Client: An arginine on one of the target's helices stands out, salt-bridged to two glutamates of my nanobody at once. The target is a DUF4259 domain-containing protein.

Target: MGTWDIGPFDNDTAADFSGELDEAPEGEREAVIRRALLSAIDTRDDLDSDIAAEAVAAAALVCAQCPPGEPVTTPYGPDLPVPRLPDDLRELALRALDRVVTEPSELLELWSETDEAGPWRETIARLRTPLLPPPPA

Starting nanobody: EVQLVESGGGLVQAGGSLRLSCAASGSSSSIFEGGWYRQAPGKQRVVVASIDSDDFTYYSNSVKGRFTISRDNAKNTVYLQMNSLKPEDTAVYYCWLEFSVGNVYWGQGTQVTVSS

Modelled complex:
Amino acid sequence: MGTWDIGPFDNDTAADFSGELDEAPEGEREAVIRRALLSAIDTRDDLDSDIAAEAVAAAALVCAQCPPGEPVTTPYGPDLPVPRLPDDLRELALRALDRVVTEPSELLELWSETDEAGPWRETIARLRTPLLPPPPA
Amino acid sequence: EVQLVESGGGLVQAGGSLRLSCAASGSSSSIFEGGWYRQAPGKQRVVVASIDSDDFTYYSNSVKGRFTISRDNAKNTVYLQMNSLKPEDTAVYYCWLEFSVGNVYWGQGTQVTVSS
Repeated sequence: MGTWDIGPFDNDTAADFSGELDEAPEGEREAVIRRALLSAIDTRDDLDSDIAAEAVAAAALVCAQCPPGEPVTTPYGPDLPVPRLPDDLRELALRALDRVVTEPSELLELWSETDEAGPWRETIARLRTPLLPPPPA
Repeated sequence: EVQLVESGGGLVQAGGSLRLSCAASGSSSSIFEGGWYRQAPGKQRVVVASIDSDDFTYYSNSVKGRFTISRDNAKNTVYLQMNSLKPEDTAVYYCWLEFSVGNVYWGQGTQVTVSS
């Protein structure tokens, strides 16, 4: 997997995921995002780095719809608008991001072998924060 | 039932320090991850800090270098040491704790007021 920076879309797997979203009919884009998140969540053995990278990209799209989450503005993100996502994807994105940073995880292991492990973990934490459920009233 | 109890808030002069505590009761599991958000009047909630199961810490840029998050798993407690406090740190601080992936609980909030 080609990777050029620590951002959620700074790799070939995430860029390909963007292309998949742009090729999907608008009504199916939610399901594409949901599948990416569930694939990481449902992995009980070592989480493959391509599955993890796709899940991080999917979570970034969910996060962008959760104030104060940052919009996805990189040219490697999807070109077409992502429709309003159901609220349950917020919980799935949170679970997926936590799975990505929980051993056994190939993507986590690969980043741990570099001096960018810390900055990458900060990127994941930044995505996670808008996904947390709101405090009770 | 799991309940979180925040403590340590209050009124402090600019430049002062406070230490927030967030202790869980009713949990049979150790803390997996925890952190704080804050919300100033009329503003959106913003992240302050978090700490995960490997003790990796994250801080928002506005508090980095001034605040330190830590935890004590024996007490099921997460702490936020807040130094060099500024009036813009005035907010309600909400802790959250996660005891398993996706299972997040929130505290009721504690007021921090920093006077100039």

Consultant: That is Arg128, numbering each chain sequentially rather than by an antibody scheme. Every structure and binding change here is a computational prediction, not an observation. Each round starts from the best design so far, the baseline.

Client: Binder Phe32, in CDR1, only grazes target Thr102. If I introduce F32Y, does binding go down?

Consultant: No, predicted binding rises sharply, and F32Y joins the baseline. Tyr32 rests against target Asp98 and hydrogen-bonds to it. The added hydroxyl probably gives that carboxylate a partner phenylalanine cannot supply.

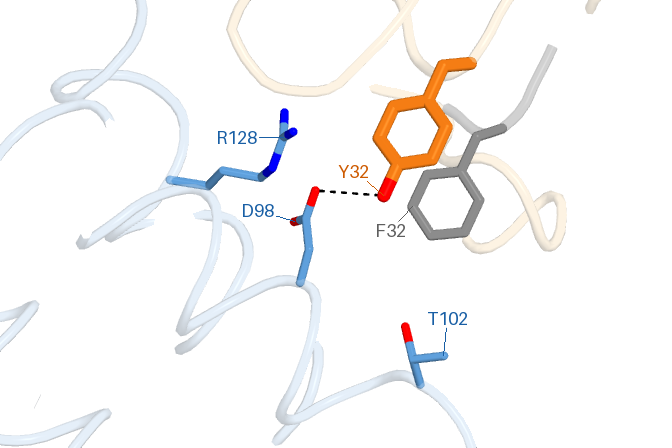
F32Y, with the old side chain gray, the new one orange, and target Asp98, Thr102 and Arg128 blue. In every panel, a dashed line is a polar contact in that particular model; the description keeps to bonds found in a majority of the models.

Client: Binder Val101, in CDR3, lies against target Leu94 and Arg95. What's the verdict on V101P?

Consultant: Unfavorable: much weaker predicted binding. Proline touches target Asp98 instead, and binder Tyr32 trades its hydrogen bond with Asp98 for one with target Thr102. Proline's rigid backbone may distort the loop.

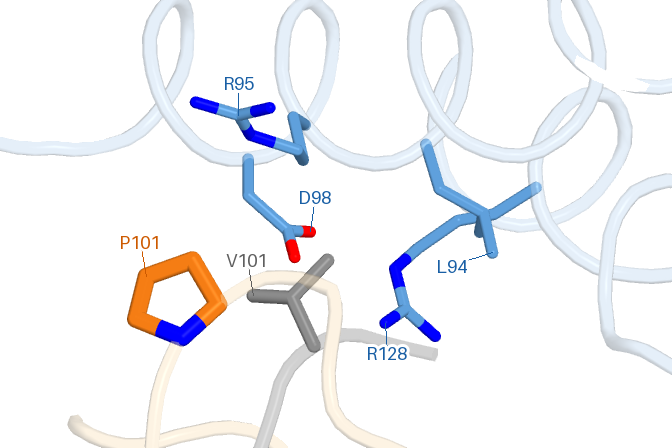
V101P beside target Leu94, Arg95, Asp98 and Arg128.

Client: Binder Phe56, in CDR2, covers target Arg121 and Glu122. How is binding affected by F56S?

Consultant: Very negatively, in the prediction. The variant has no reliable placement, so there are no new contacts to read. Presumably serine is too small to replace a ring lying across the carbon stems of those charged side chains.

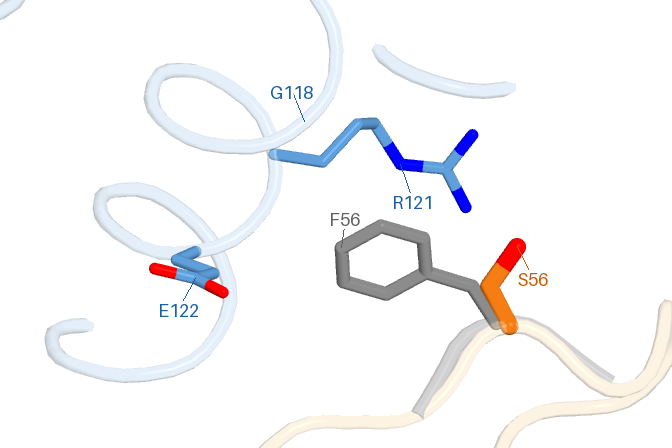
F56S laid onto the baseline pose, with target Gly118, Arg121 and Glu122.

Client: Binder Tyr32 bonds to target Asp98, and Phe56 meets target Arg121 and Glu122. Does Y32F with F56S give better affinity than the baseline has?

Consultant: No, far poorer predicted affinity. Again the pose is uncertain. The pair removes both the hydroxyl and the ring, each of which appears useful in its single substitution.

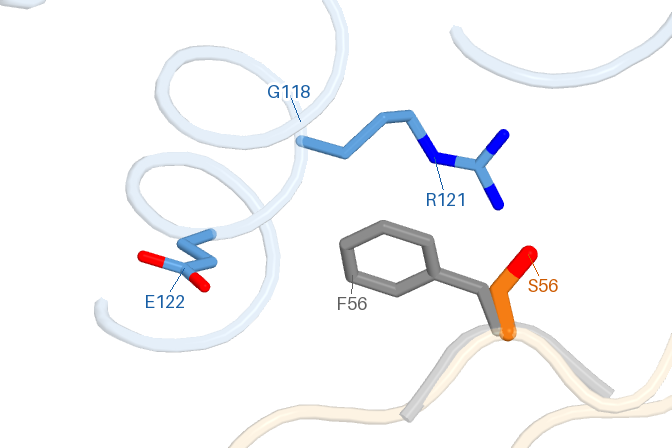
F56S from this pair, laid onto the baseline pose, with target Gly118, Arg121 and Glu122.

Client: In CDR1, binder Glu33 salt-bridges target Arg128 but sits near target Asp98. In CDR2, Asp54 brushes target Val101 and Arg121. Claim: E33Y with D54S beats the baseline. Agree or disagree?

Consultant: Agree, it is predicted to bind better, and both substitutions carry forward. Tyr33 leans on Arg128 and hydrogen-bonds to Asp98, while Ser54 hydrogen-bonds to Arg121. Relieving repulsion between two acids may outweigh the lost salt bridge, but neither substitution can be credited alone.

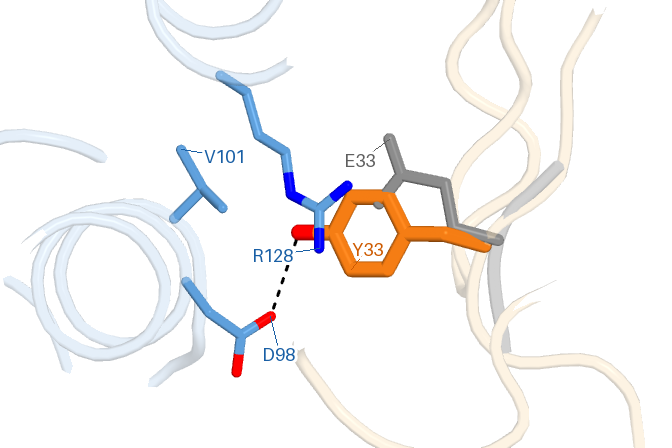
E33Y with target Asp98, Val101 and Arg128.

Client: Binder Val101 now contacts target Leu94, Arg95 and Asp98, while its neighbor Gly102 skims target Leu94, Arg128 and Pro133. My supervisor wants to know: is the version with V101N and G102E a better binder?

Consultant: No, it is modelled as a much poorer one. Neither new residue keeps a stable target contact. These polar side chains may prefer water to this partly nonpolar surface, though their effects cannot be separated.

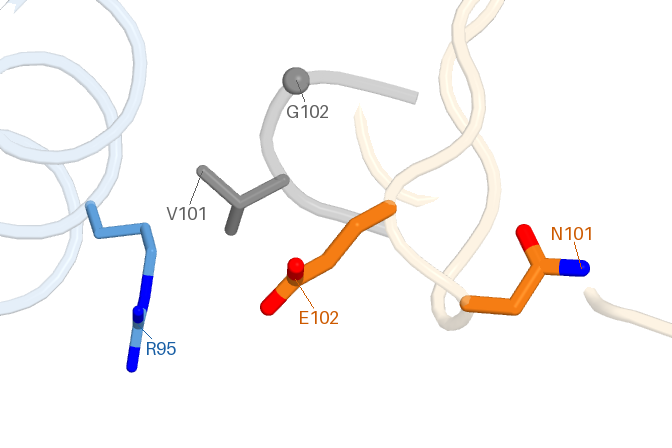
V101N and G102E near target Arg95, with the old binder laid onto the new pose.

Client: Binder Phe56 sits on target Arg121 and Glu122, and Trp96, in CDR3, on target Leu132. If I introduce F56Q and W96H, does binding go down?

Consultant: Yes, computed binding drops steeply. No dependable pose emerges. Replacing two large aromatics with smaller, more polar groups probably removes packing at two separate spots.

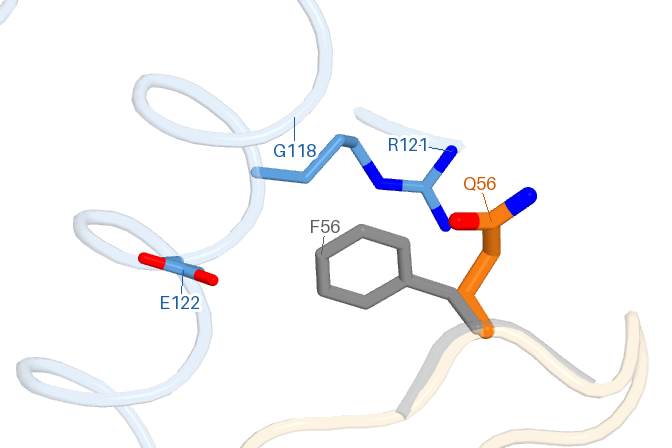
F56Q laid onto the baseline pose, with target Gly118, Arg121 and Glu122.

Client: Binder Val104, in CDR3, touches target Pro133. What's the verdict on V104I?

Consultant: Unfavorable: weaker predicted binding. Isoleucine still touches Pro133, but binder Arg45 shifts from target Pro135 to Leu132 and Pro134, and binder Ser54 loses its bond to target Arg121. The extra carbon may nudge the interface, though the local contact explains little.

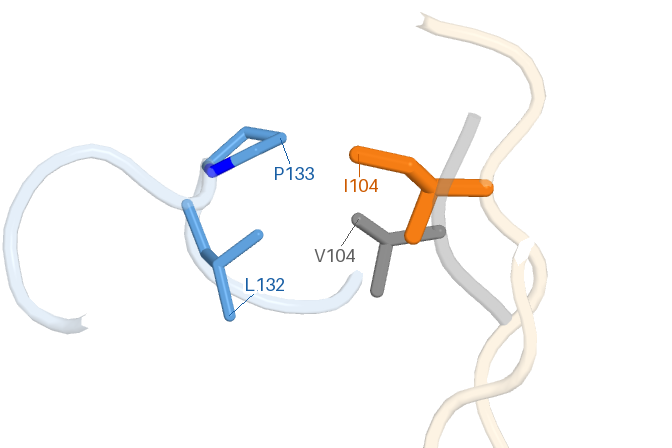
V104I beside target Leu132 and Pro133.

Client: Binder Gly102, in CDR3, hardly reaches target Leu94, Arg128 and Pro133. How is binding affected by G102W?

Consultant: Positively, by prediction, so G102W enters the baseline. Trp102 lies against target Arg90, Glu91, Leu94, Leu132 and Pro133, and hydrogen-bonds to Glu91. The indole seems to fill vacant space between a helix and the proline-rich loop, although binder Val101 gives up target Leu94 and Asp98.

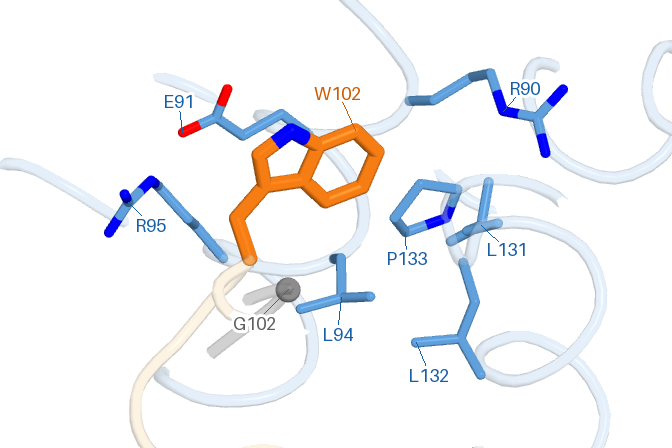
G102W among target Arg90, Glu91, Leu94, Arg95, Leu131, Leu132 and Pro133.

Client: Binder Tyr33 rests on target Arg128. Does Y33W give better affinity than the baseline has?

Consultant: No, predicted affinity is about equal, so tyrosine stays. Tryptophan rests on the same arginine, and its larger ring apparently finds nothing more to hold.

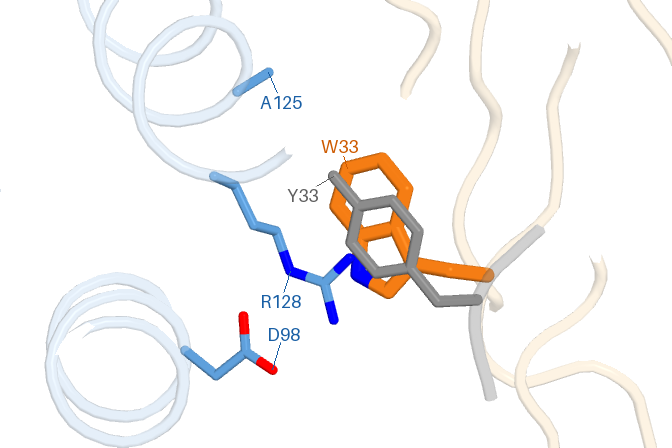
Y33W with target Asp98, Ala125 and Arg128.

Client: Binder Val101 now leans on target Arg95. Claim: the V101D variant is a better binder. Agree or disagree?

Consultant: Disagree; it is predicted to bind far worse. Aspartate makes no lasting contact, despite that arginine. The pose shifts, parting binder Tyr32 from target Asp98 and binder Phe56 from target Glu122. Repulsion from Asp98, or the cost of stripping water from a charge, could be responsible.

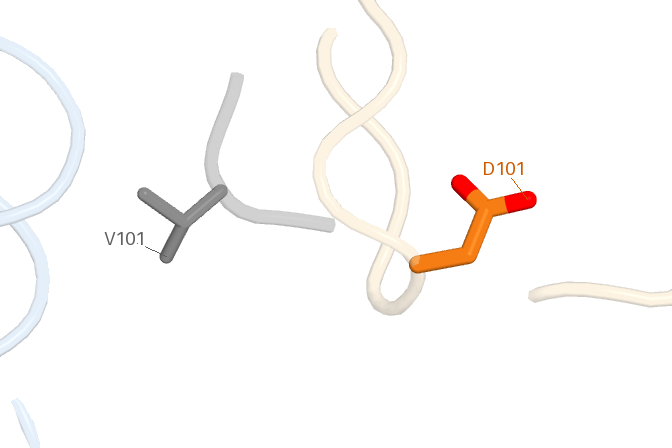
V101D, with the old binder laid onto the new pose and no target residue near enough to draw.

Client: Binder Tyr32 hydrogen-bonds to target Asp98, and Tyr33 lies on target Arg128. My supervisor asks whether the version with Y32K and Y33Q is the better binder.

Consultant: No, they are predicted to be on par, and both tyrosines stay. Lys32 has no consistent partner, while Gln33 hydrogen-bonds to Arg128. Binder Tyr37 gains contacts with target Pro68 and Thr129, including a bond to the latter's backbone. These gains may offset the lost Asp98 bond.

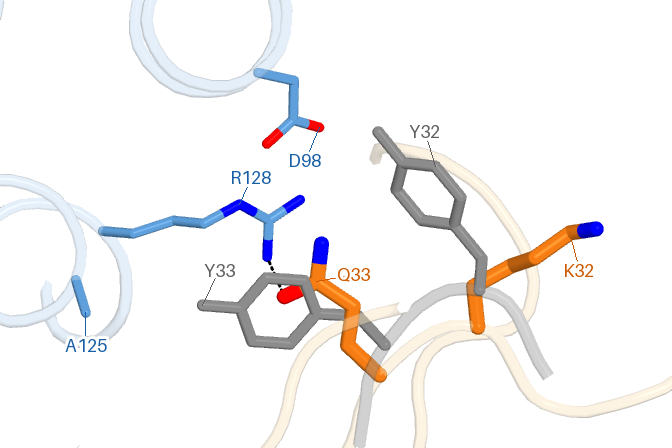
Y32K and Y33Q with target Asp98, Ala125 and Arg128.

Client: Binder Val104 still meets target Pro133. If I introduce V104Q, does binding go down?

Consultant: No, it holds steady in the model, and valine stays. Glutamine keeps the Pro133 contact. Since isoleucine fares worse, shape may matter more than hydrophobicity here.

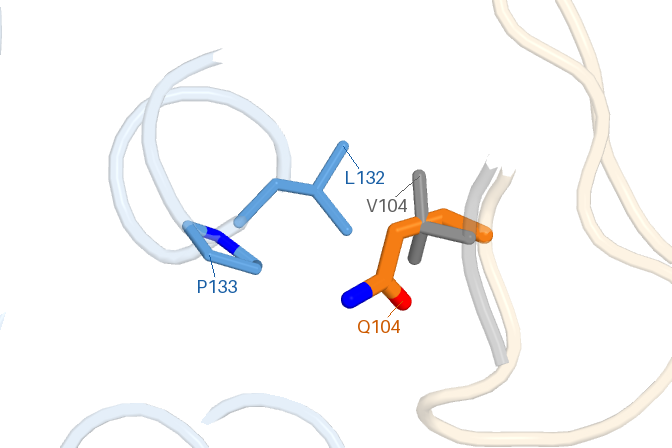
V104Q beside target Leu132 and Pro133.

Client: Binder Trp96 presses on target Thr129 and Leu132. What's the verdict on W96H alone?

Consultant: Unfavorable: much weaker predicted binding. Histidine keeps Leu132 but loses Thr129, and binder Trp106 lets go of target Pro134. The smaller, more polar ring probably leaves this patch underfilled.

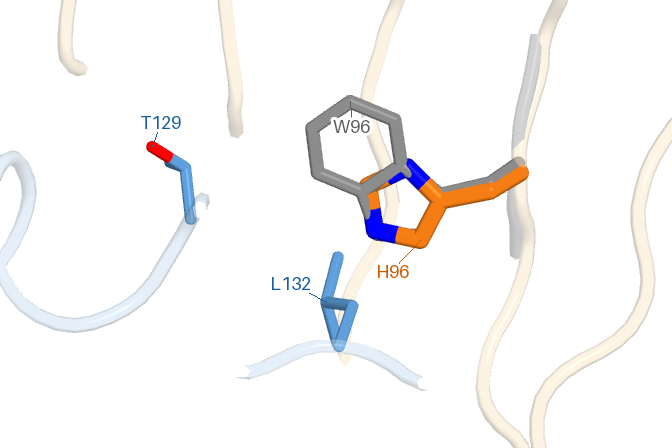
W96H with target Thr129 and Leu132.

Client: Binder Phe56 still covers target Arg121 and Glu122. How is binding affected by F56S on this baseline?

Consultant: Negatively, by a large predicted margin. This time there is a pose to inspect, and serine only grazes Arg121. That supports lost packing as the cause, which the gains elsewhere do not make up for.

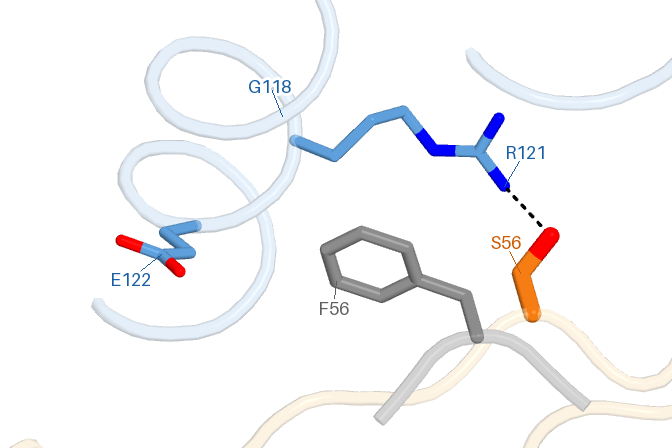
F56S with target Gly118, Arg121 and Glu122.

Client: Binder Val101 touches target Arg95. Does V101Y give better affinity than the baseline has?

Consultant: No, poorer predicted affinity. Tyrosine reaches target Leu94, Arg95 and Asp98, but binder Trp102 loses Leu94. The neighboring rings may compete for space, so one residue's added contacts need not help the whole.

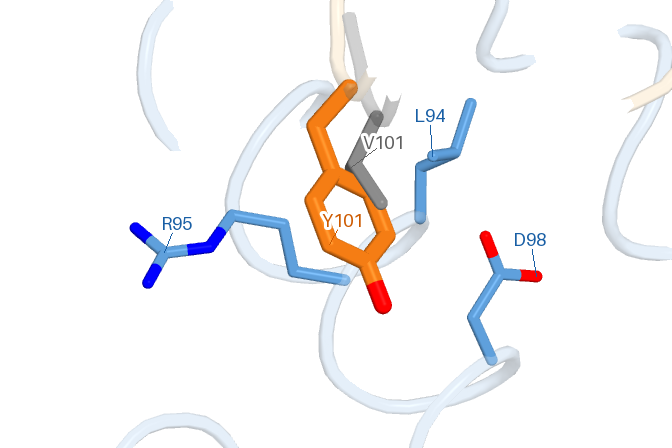
V101Y with target Leu94, Arg95 and Asp98.

Client: Which design comes out best overall?

Consultant: The one carrying F32Y, E33Y, D54S and G102W. It is predicted to bind far better than the start, with a confidently modelled interface.

Final nanobody: EVQLVESGGGLVQAGGSLRLSCAASGSSSSIYYGGWYRQAPGKQRVVVASIDSSDFTYYSNSVKGRFTISRDNAKNTVYLQMNSLKPEDTAVYYCWLEFSVWNVYWGQGTQVTVSS

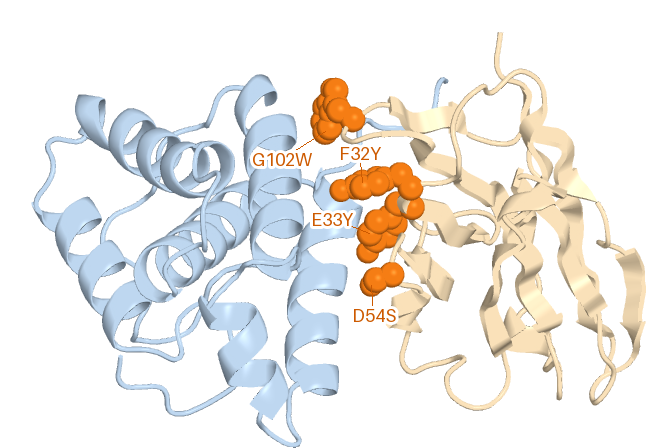
The final complex, with the target pale blue, the binder pale orange and the changed side chains as orange spheres.

Client: So what does this target want from a binder?

Consultant: The predictions favor aromatic rings spread across its helices and proline-rich loop: binder Phe56 on target Arg121 and Glu122, Trp96 on target Thr129 and Leu132, and Trp102 between target Leu94 and Pro133. Near target Asp98 and Arg128, they favor tyrosine over phenylalanine at binder position 32 and an uncharged residue at 33, though Lys32 paired with Gln33 does about as well. Compact, nonpolar valine suits binder position 101, while 104 accepts valine or glutamine.

Binder Trp106 also lines the loop, and binder Asp52, Lys64 and Glu98 salt-bridge target Arg121, Glu122 and Arg128 respectively, but no substitution tests these. The predictions argue against smaller polar residues at binder positions 56 and 96, isoleucine at 104, the V101N and G102E pair, and proline, aspartate or tyrosine at 101.